Biochemist: The target is a LytTR family transcriptional regulator from Cyclobacteriaceae.

Target sequence: MNPKTEVPTKPIQYKVLDNIHPGRIAIPTLEGFEILHVAKILRCEANGNYTKIIYDGNNFPIMVSRQLKCLENALLKSGFLRIHHSHLINPLYIKKILKSEGGQVEMEDGTKIRISKNKDEIIEILFNSFEKI

Starting minibinder: SLKFFISGDYAQAQLKVKGKRYAINAKKDPKTGKFKVFEVLANDGNDKEIPISELGFDPKEELTLEDLYEKAKKLHNQ

Folding the sequences together gives this model.
């Protein structure tokens, strides 16, 4: 006699897939979600316990209750660069790279950010990322 | 349309009143579960903080999420 008494005890594991929707992130709203195109994110800026997302086509920064490190990890495969402890930038929106202050980036929104994190690596990446005429 | 973002203890309504754009930023008190508006930004948003009372909000008033949404909704597209 071999009654089947075993109940499945393994929790259902949701496989964390690599980005199923590359280039998109969802921001919660009251009625659901707003889907952002990652390519339209200019930069993310830490502000205490939350992060501001500067999004092309939006007049105001979007606030998310996530540390900048969390966004850095989520946007890593999209080419974002952590150039400062408070700033994660999209290289697609760099307007100028400046030699002043030991290296700065000016974003297309006019914000100037000193390169103070991973400086040699960042400068090498930026130098190699653009076709030079 | 009215955009109403919610993340953790933060809520943000982005709306338009008489052709001008505004952001209303509010933070939830974890003890009461209610929100207080702490910042209103106007037109171009960048460093243009305006008095919270200009849009009829009281920074000391505790609002449920529904109250905050309904107030923002009434303002939107006036």
């Amino acid at each position: 006699m071999n009654p089947k008494t075993e109940v499945p005890t393994k929790p259902i594991q949701y496989k964390v897939l690599d980005n199923i929707h590359p280039g998109r992130i969802a921001i919660p709203t009251l009625e659901g979600f707003e889907i952002l195109h990652v390519a339209k994110i200019l930069r993310c800026e830490a502000n205490g316990n939350y992060t501001k997302i500067i999004y092309d086509g939006n007049n105001f920064p979007i606030m998310v209750s996530r540390q900048l490190k969390c966004l850095e990890n989520a946007l890593l495969k999209s080419g974002f660069l952590r150039i400062h402890h408070s700033h994660l930038i999209n290289p697609l929106y760099i307007k100028k790279i400046l030699k002043s202050e030991g290296g700065q980036v000016e974003m297309e929104d006019g914000t100037k950010i000193r390169i103070s994190k991973n400086k040699d690596e960042i400068i090498e990446i930026l130098f190699n990322s653009f076709e030079k005429i | 349309s009215l955009k109403f973002f919610i993340s953790g203890d933060y809520a943000q309504a982005q709306l338009k009143v008489k052709g001008k754009r505004y952001a209303i930023n509010a933070k939830k008190d974890p003890k009461t579960g209610k929100f207080k508006v702490f910042e209103v930004l106007a037109n171009d948003g960048n460093d243009k903080e305006i008095p919270i009372s200009e849009l009829g909000f009281d920074p000391k008033e505790e609002l449920t999420l529904e109250d905050l949404y309904e107030k923002a909704k009434k303002l939107h597209n006036q």

All the structures and binding outcomes here are predicted, and none is measured.

What does L41K do? Leu41, on the binder's fourth strand, rests against target Phe60.

Structural biologist: It is predicted to be neutral, so the starting design remains the incumbent, the best so far. Lysine still touches Phe60, probably because its hydrocarbon stem can stand in for leucine.

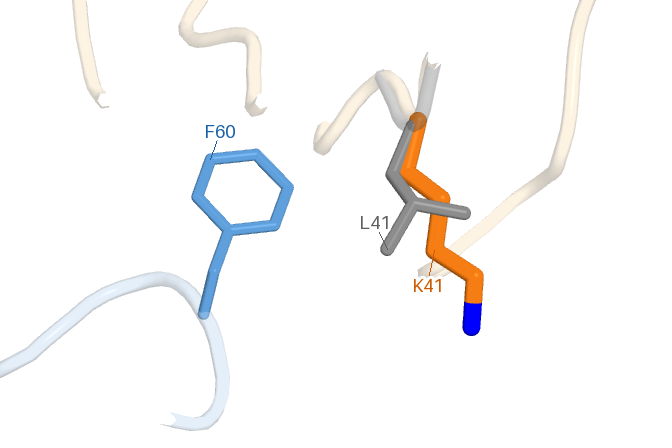
L41K beside target Phe60, with the old side chain gray, the new one orange and target residues blue. In every panel, a dashed line is a polar contact in that particular model; the text counts only contacts that most of the models share.

Biochemist: And G45V? Binder Gly45 sits in a loop, with no consistent target contact.

Structural biologist: The variant ranks about the same and is not kept. Valine finds no lasting partner either.

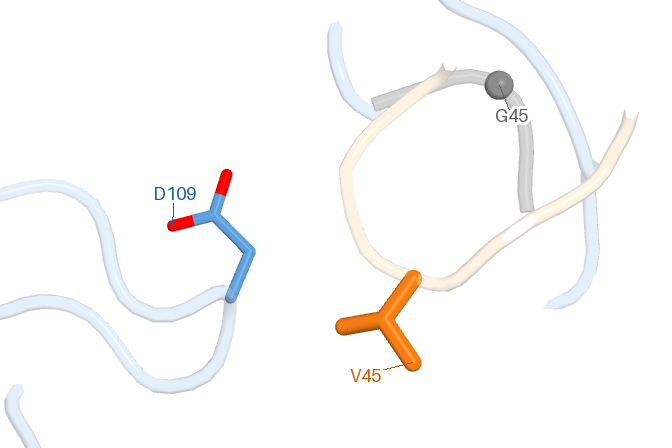
G45V, shown with target Asp109.

Biochemist: What about L65Y, where Leu65 on the binder's helix meets target Leu30?

Structural biologist: That is predicted to be strongly deleterious. The model can no longer place the binder with confidence. Tyrosine may be too large and polar for this hydrophobic contact.

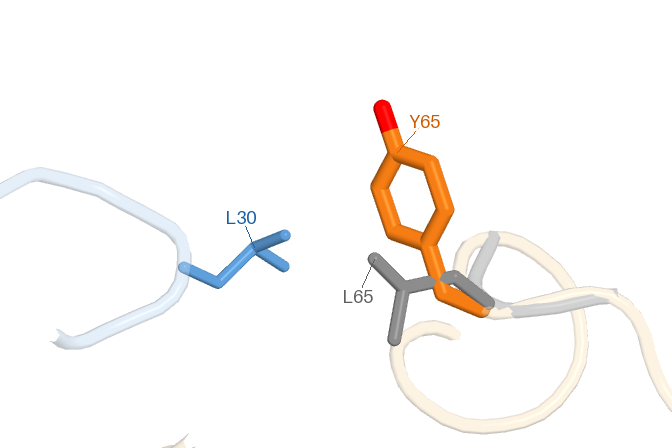
L65Y overlaid on the incumbent's pose, near target Leu30.

Biochemist: How does G45K fare, back at that loop glycine with no target partner?

Structural biologist: The ranking hardly moves, and the incumbent stays. Lysine makes no regular contact, although binder Ser7 stops packing against target Ser65. Position 45 seems to contribute little.

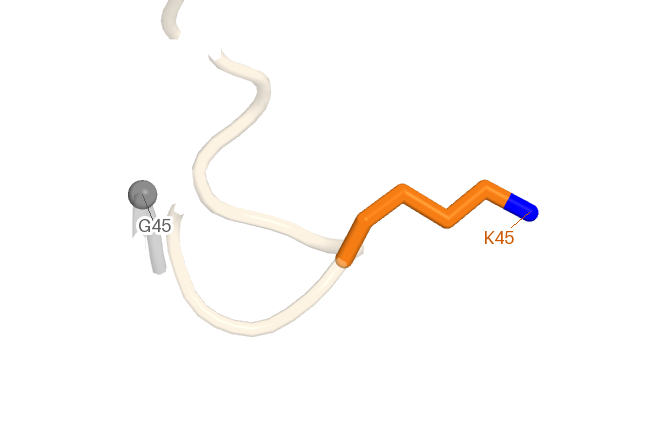
G45K, with no target residue near enough to draw.

Biochemist: Lys3, on the binder's first strand, lies against target Glu34 and forms a salt bridge with it. What happens with K3E?

Structural biologist: The variant is far less likely to bind, by the model. No reliable arrangement emerges, but reversing the charge presumably turns attraction to Glu34 into repulsion.

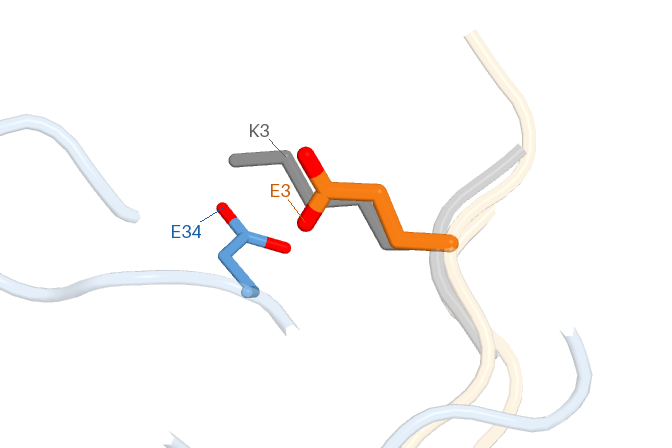
K3E overlaid on the incumbent's pose, beside target Glu34.

Biochemist: And A23I? Ala23, on the binder's third strand, touches target Phe60.

Structural biologist: It ranks far worse. There is no trustworthy complex to inspect, though a larger side chain plausibly crowds Phe60 where alanine's methyl group fits.

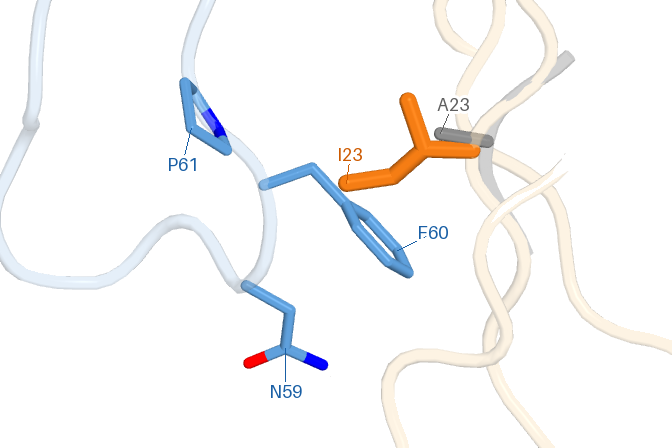
A23I overlaid on the incumbent's pose, with target Asn59, Phe60 and Pro61.

Biochemist: Phe5, on the binder's first strand, sits among target Ile27, Thr29, Glu34 and Ile62. What does F5Y do?

Structural biologist: It is predicted to stabilize the complex and becomes the incumbent. Tyrosine keeps those contacts and adds hydrogen bonds to target Glu34 and Asn58. Binder Gln14 also meets Asn58, and binder Asn43 hydrogen-bonds to the backbone of target Asn59. The site appears to suit a ring with a polar tip, which can satisfy polar neighbors without giving up hydrophobic packing.

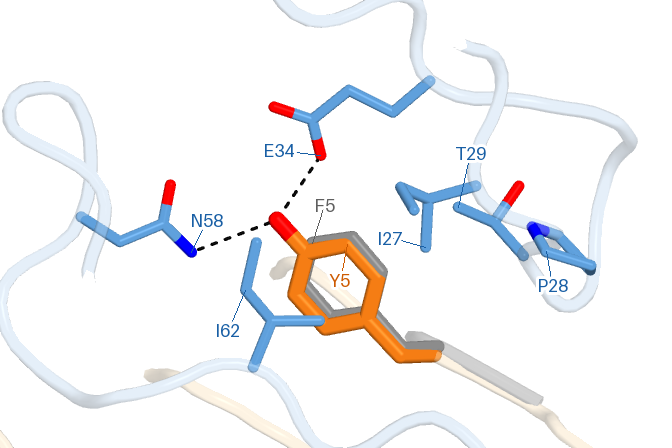
F5Y among target Ile27, Thr29, Glu34, Asn58 and Ile62.

Biochemist: With Tyr5 in place, what about A23L, at the binder alanine facing target Phe60?

Structural biologist: Predicted binding is sharply diminished. Again the model settles on no convincing placement. Leucine and isoleucine branch differently yet fare alike, which suggests that size is the problem.

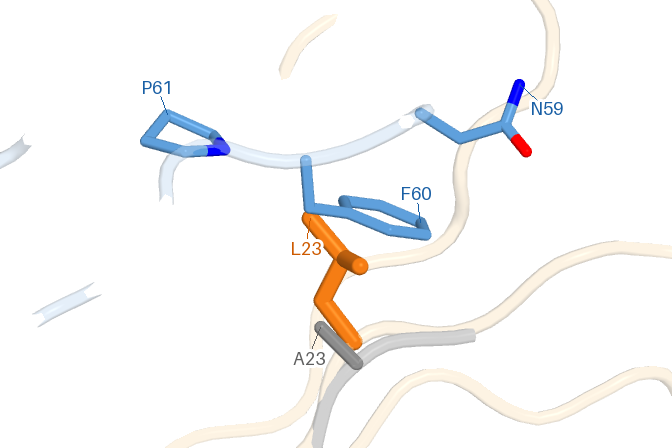
A23L overlaid on the incumbent's pose, with target Asn59, Phe60 and Pro61.

Biochemist: Binder Arg21, on the same strand, contacts target Asn59 and Phe60 and hydrogen-bonds to Asn59. How does R21A rank?

Structural biologist: Better, and it is carried forward. Alanine loses the hydrogen bond but still touches both residues. Perhaps holding a long, flexible arginine in place costs more than that bond returns.

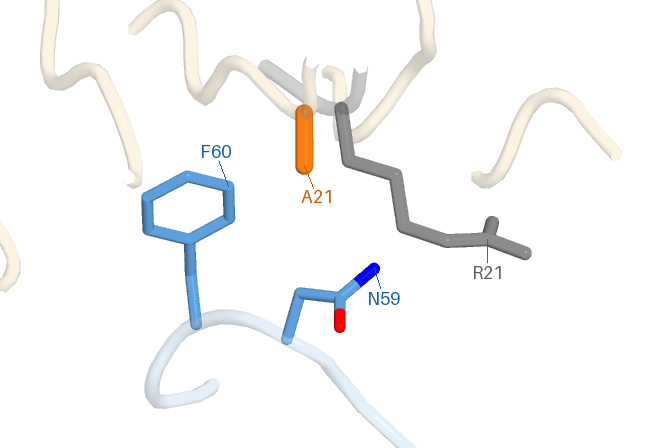
R21A beside target Asn59 and Phe60.

Biochemist: What about Y10I? Tyr10, on the binder's second strand, leans on target Tyr50 and Met63.

Structural biologist: The mutation is predicted to be beneficial and joins the incumbent. Isoleucine keeps only the Tyr50 contact, while neighboring binder Asp9 now touches Tyr50 and hydrogen-bonds to it. Removing the bulky ring may let Asp9 approach, and isoleucine generally suits a strand.

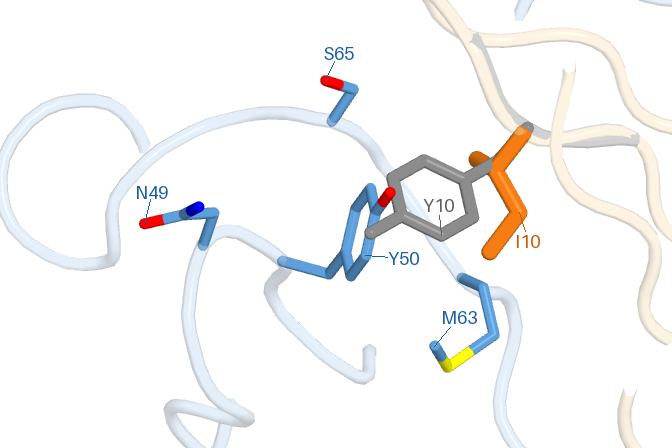
Y10I with target Asn49, Tyr50, Met63 and Ser65.

Biochemist: Phe4, on the binder's first strand, lies against target Leu30, and their backbones share a hydrogen bond. What does F4L do?

Structural biologist: It is predicted to destabilize the complex, so Phe4 stays. Leucine preserves both interactions. Elsewhere, binder Lys3 gains packing against target Glu34 but loses its hydrogen bond to the backbone of target Gly57, and binder Gln12 parts from target Met63. The ring may help seat the strand, though the local contacts don't explain the result.

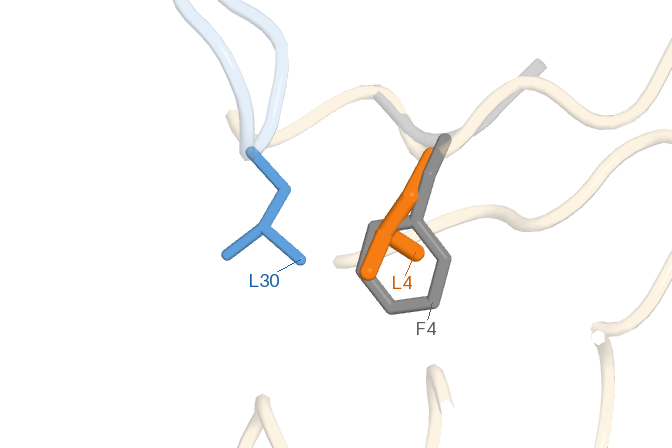
F4L beside target Leu30.

Biochemist: And Q12L? Gln12, on the binder's second strand, hydrogen-bonds to the backbone of target Pro61 and touches target Met63.

Structural biologist: This variant ranks far below the incumbent. Leucine contacts target Ile62 and Met63, but its side chain cannot hydrogen-bond. That probably leaves the Pro61 carbonyl without a partner.

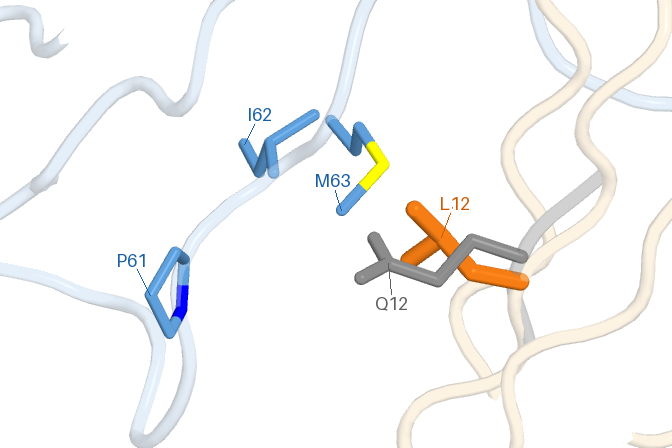
Q12L with target Pro61, Ile62 and Met63.

Biochemist: What if Q12M replaces that same partner of target Pro61 and Met63?

Structural biologist: It is predicted to be deleterious, though less severely. Methionine touches only target Ile62. Both hydrophobic replacements lose the bond to Pro61, which points to glutamine's amide as the important feature.

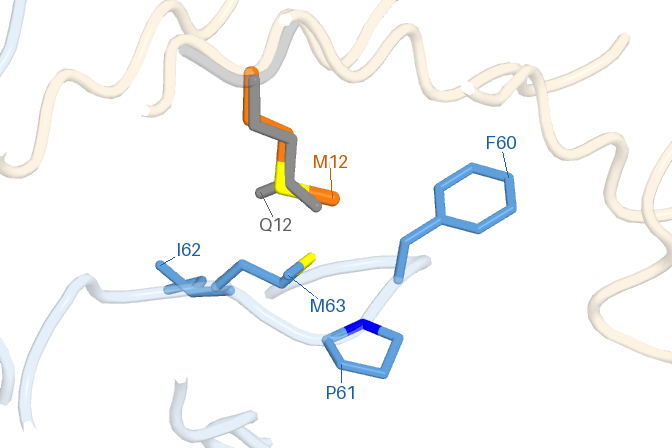
Q12M with target Phe60, Pro61, Ile62 and Met63.

Biochemist: Ser7, on the binder's first strand, touches target Val64 and Ser65 and hydrogen-bonds to the latter's backbone. How about S7D?

Structural biologist: The prediction is neutral, and serine stays. Aspartate keeps those interactions, reaches target Pro28 and forms a salt bridge with target Arg66. Meanwhile, binder Ile6 loses target Leu30, and binder Asn43 loses target Phe60. Those losses, or the cost of stripping water from a charge, may cancel the gains.

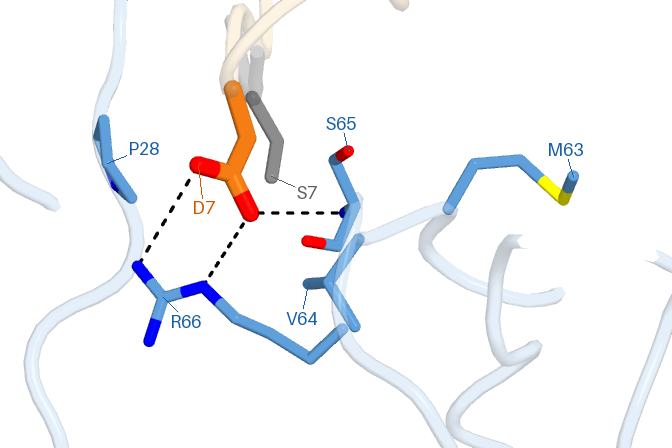
S7D with target Pro28, Val64, Ser65 and Arg66.

Biochemist: What does Q14F do? Gln14, on the binder's second strand, touches target Asn58 and Phe60, and hydrogen-bonds to Asn58 and to the target backbone at Phe60 and Pro61.

Structural biologist: By the model, that variant is less likely to bind. The ring contacts target Asn58, Phe60 and Ile62 but makes none of those hydrogen bonds. Binder Gln12 gains contact with Ile62, while binder Lys3 loses its bond to target Gly57. Extra packing seems a poor trade for the amide's network.

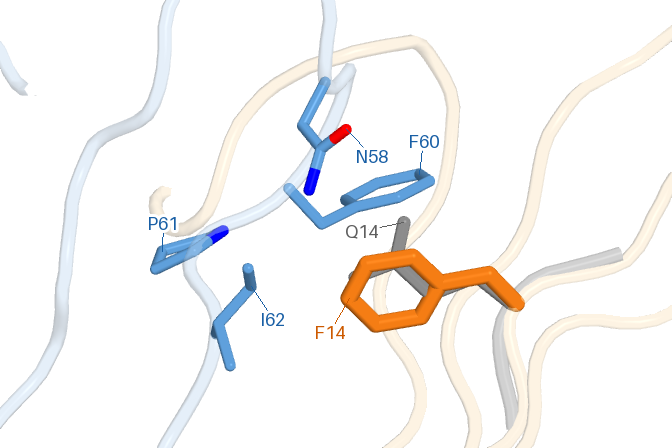
Q14F with target Asn58, Phe60, Pro61 and Ile62.

Biochemist: And L41Q, at the binder's fourth-strand leucine that meets target Phe60?

Structural biologist: It ranks about level with the incumbent, so leucine remains. Glutamine maintains the contact, as lysine does, suggesting a partly exposed position that tolerates polar groups.

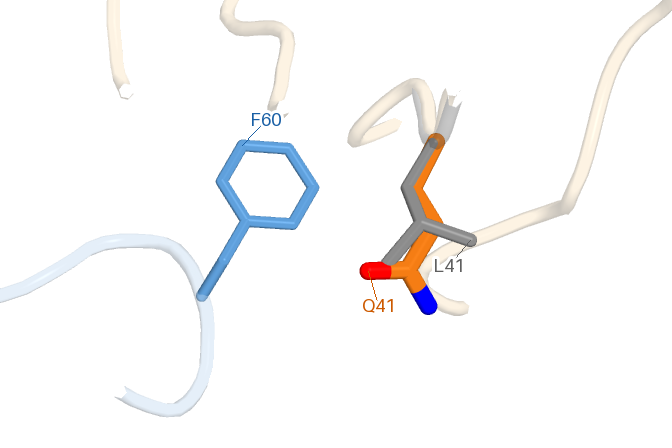
L41Q beside target Phe60.

Biochemist: Ile6, on the binder's first strand, touches target Thr29 and Leu30 and shares a backbone hydrogen bond with target Pro28. What happens with I6L?

Structural biologist: It is predicted to boost binding and is kept. Leucine retains the backbone bond and the Leu30 contact but leaves Thr29. Its shape may fit with less strain, although no new contact accounts for the gain.

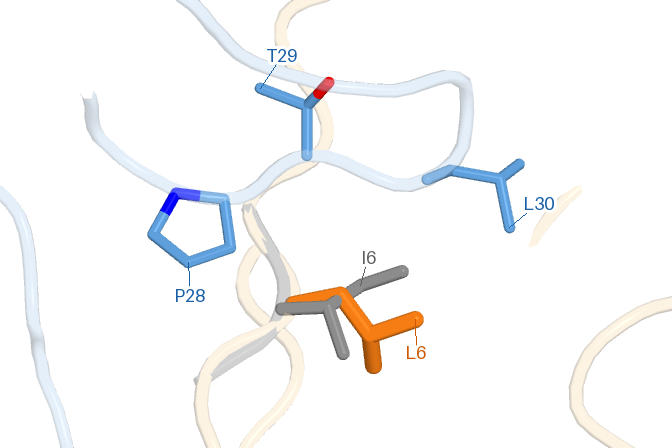
I6L with target Pro28, Thr29 and Leu30.

Biochemist: Which design ranks best overall?

Structural biologist: The one combining F5Y, I6L, Y10I and R21A. It ranks far better than the start, and its interface is confidently predicted.

Its sequence: SLKFYLSGDIAQAQLKVKGKAYAINAKKDPKTGKFKVFEVLANDGNDKEIPISELGFDPKEELTLEDLYEKAKKLHNQ

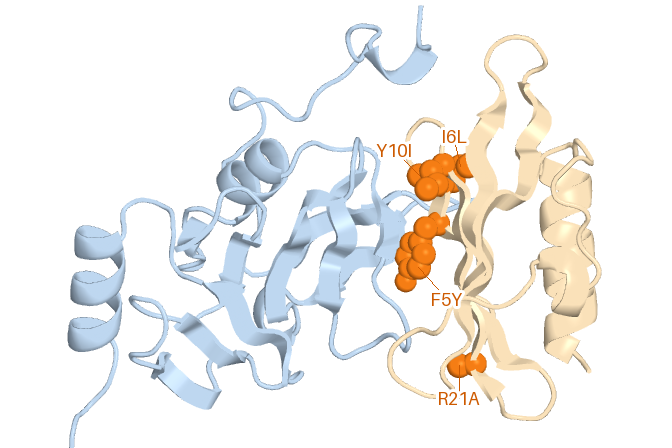
The final complex, with the target pale blue, the binder pale orange and side chains that differ from the start as orange spheres.

Biochemist: So what does this target want from a binder?

Structural biologist: The predictions favor a first strand whose backbone pairs with target Pro28 and Leu30, with binder Phe4, Leu6, Leu65 and Tyr69 gathered around Leu30. Near target Glu34, they favor a positive charge at binder position 3 and tyrosine's ring and hydroxyl at 5.

Along the target stretch from Asn58 to Met63, they favor hydrogen-bonding glutamines at binder positions 12 and 14, and small alanines at 21 and 23 against target Phe60. Beside target Tyr50, isoleucine is preferred to tyrosine at binder position 10. Binder positions 7, 41 and 45 accept the replacements tried without clear gain.

The binder changes to avoid, by the model, are a negative charge at 3, leucine at 4, hydrophobic replacements at 12 or 14, bulk at 23 and tyrosine at 65.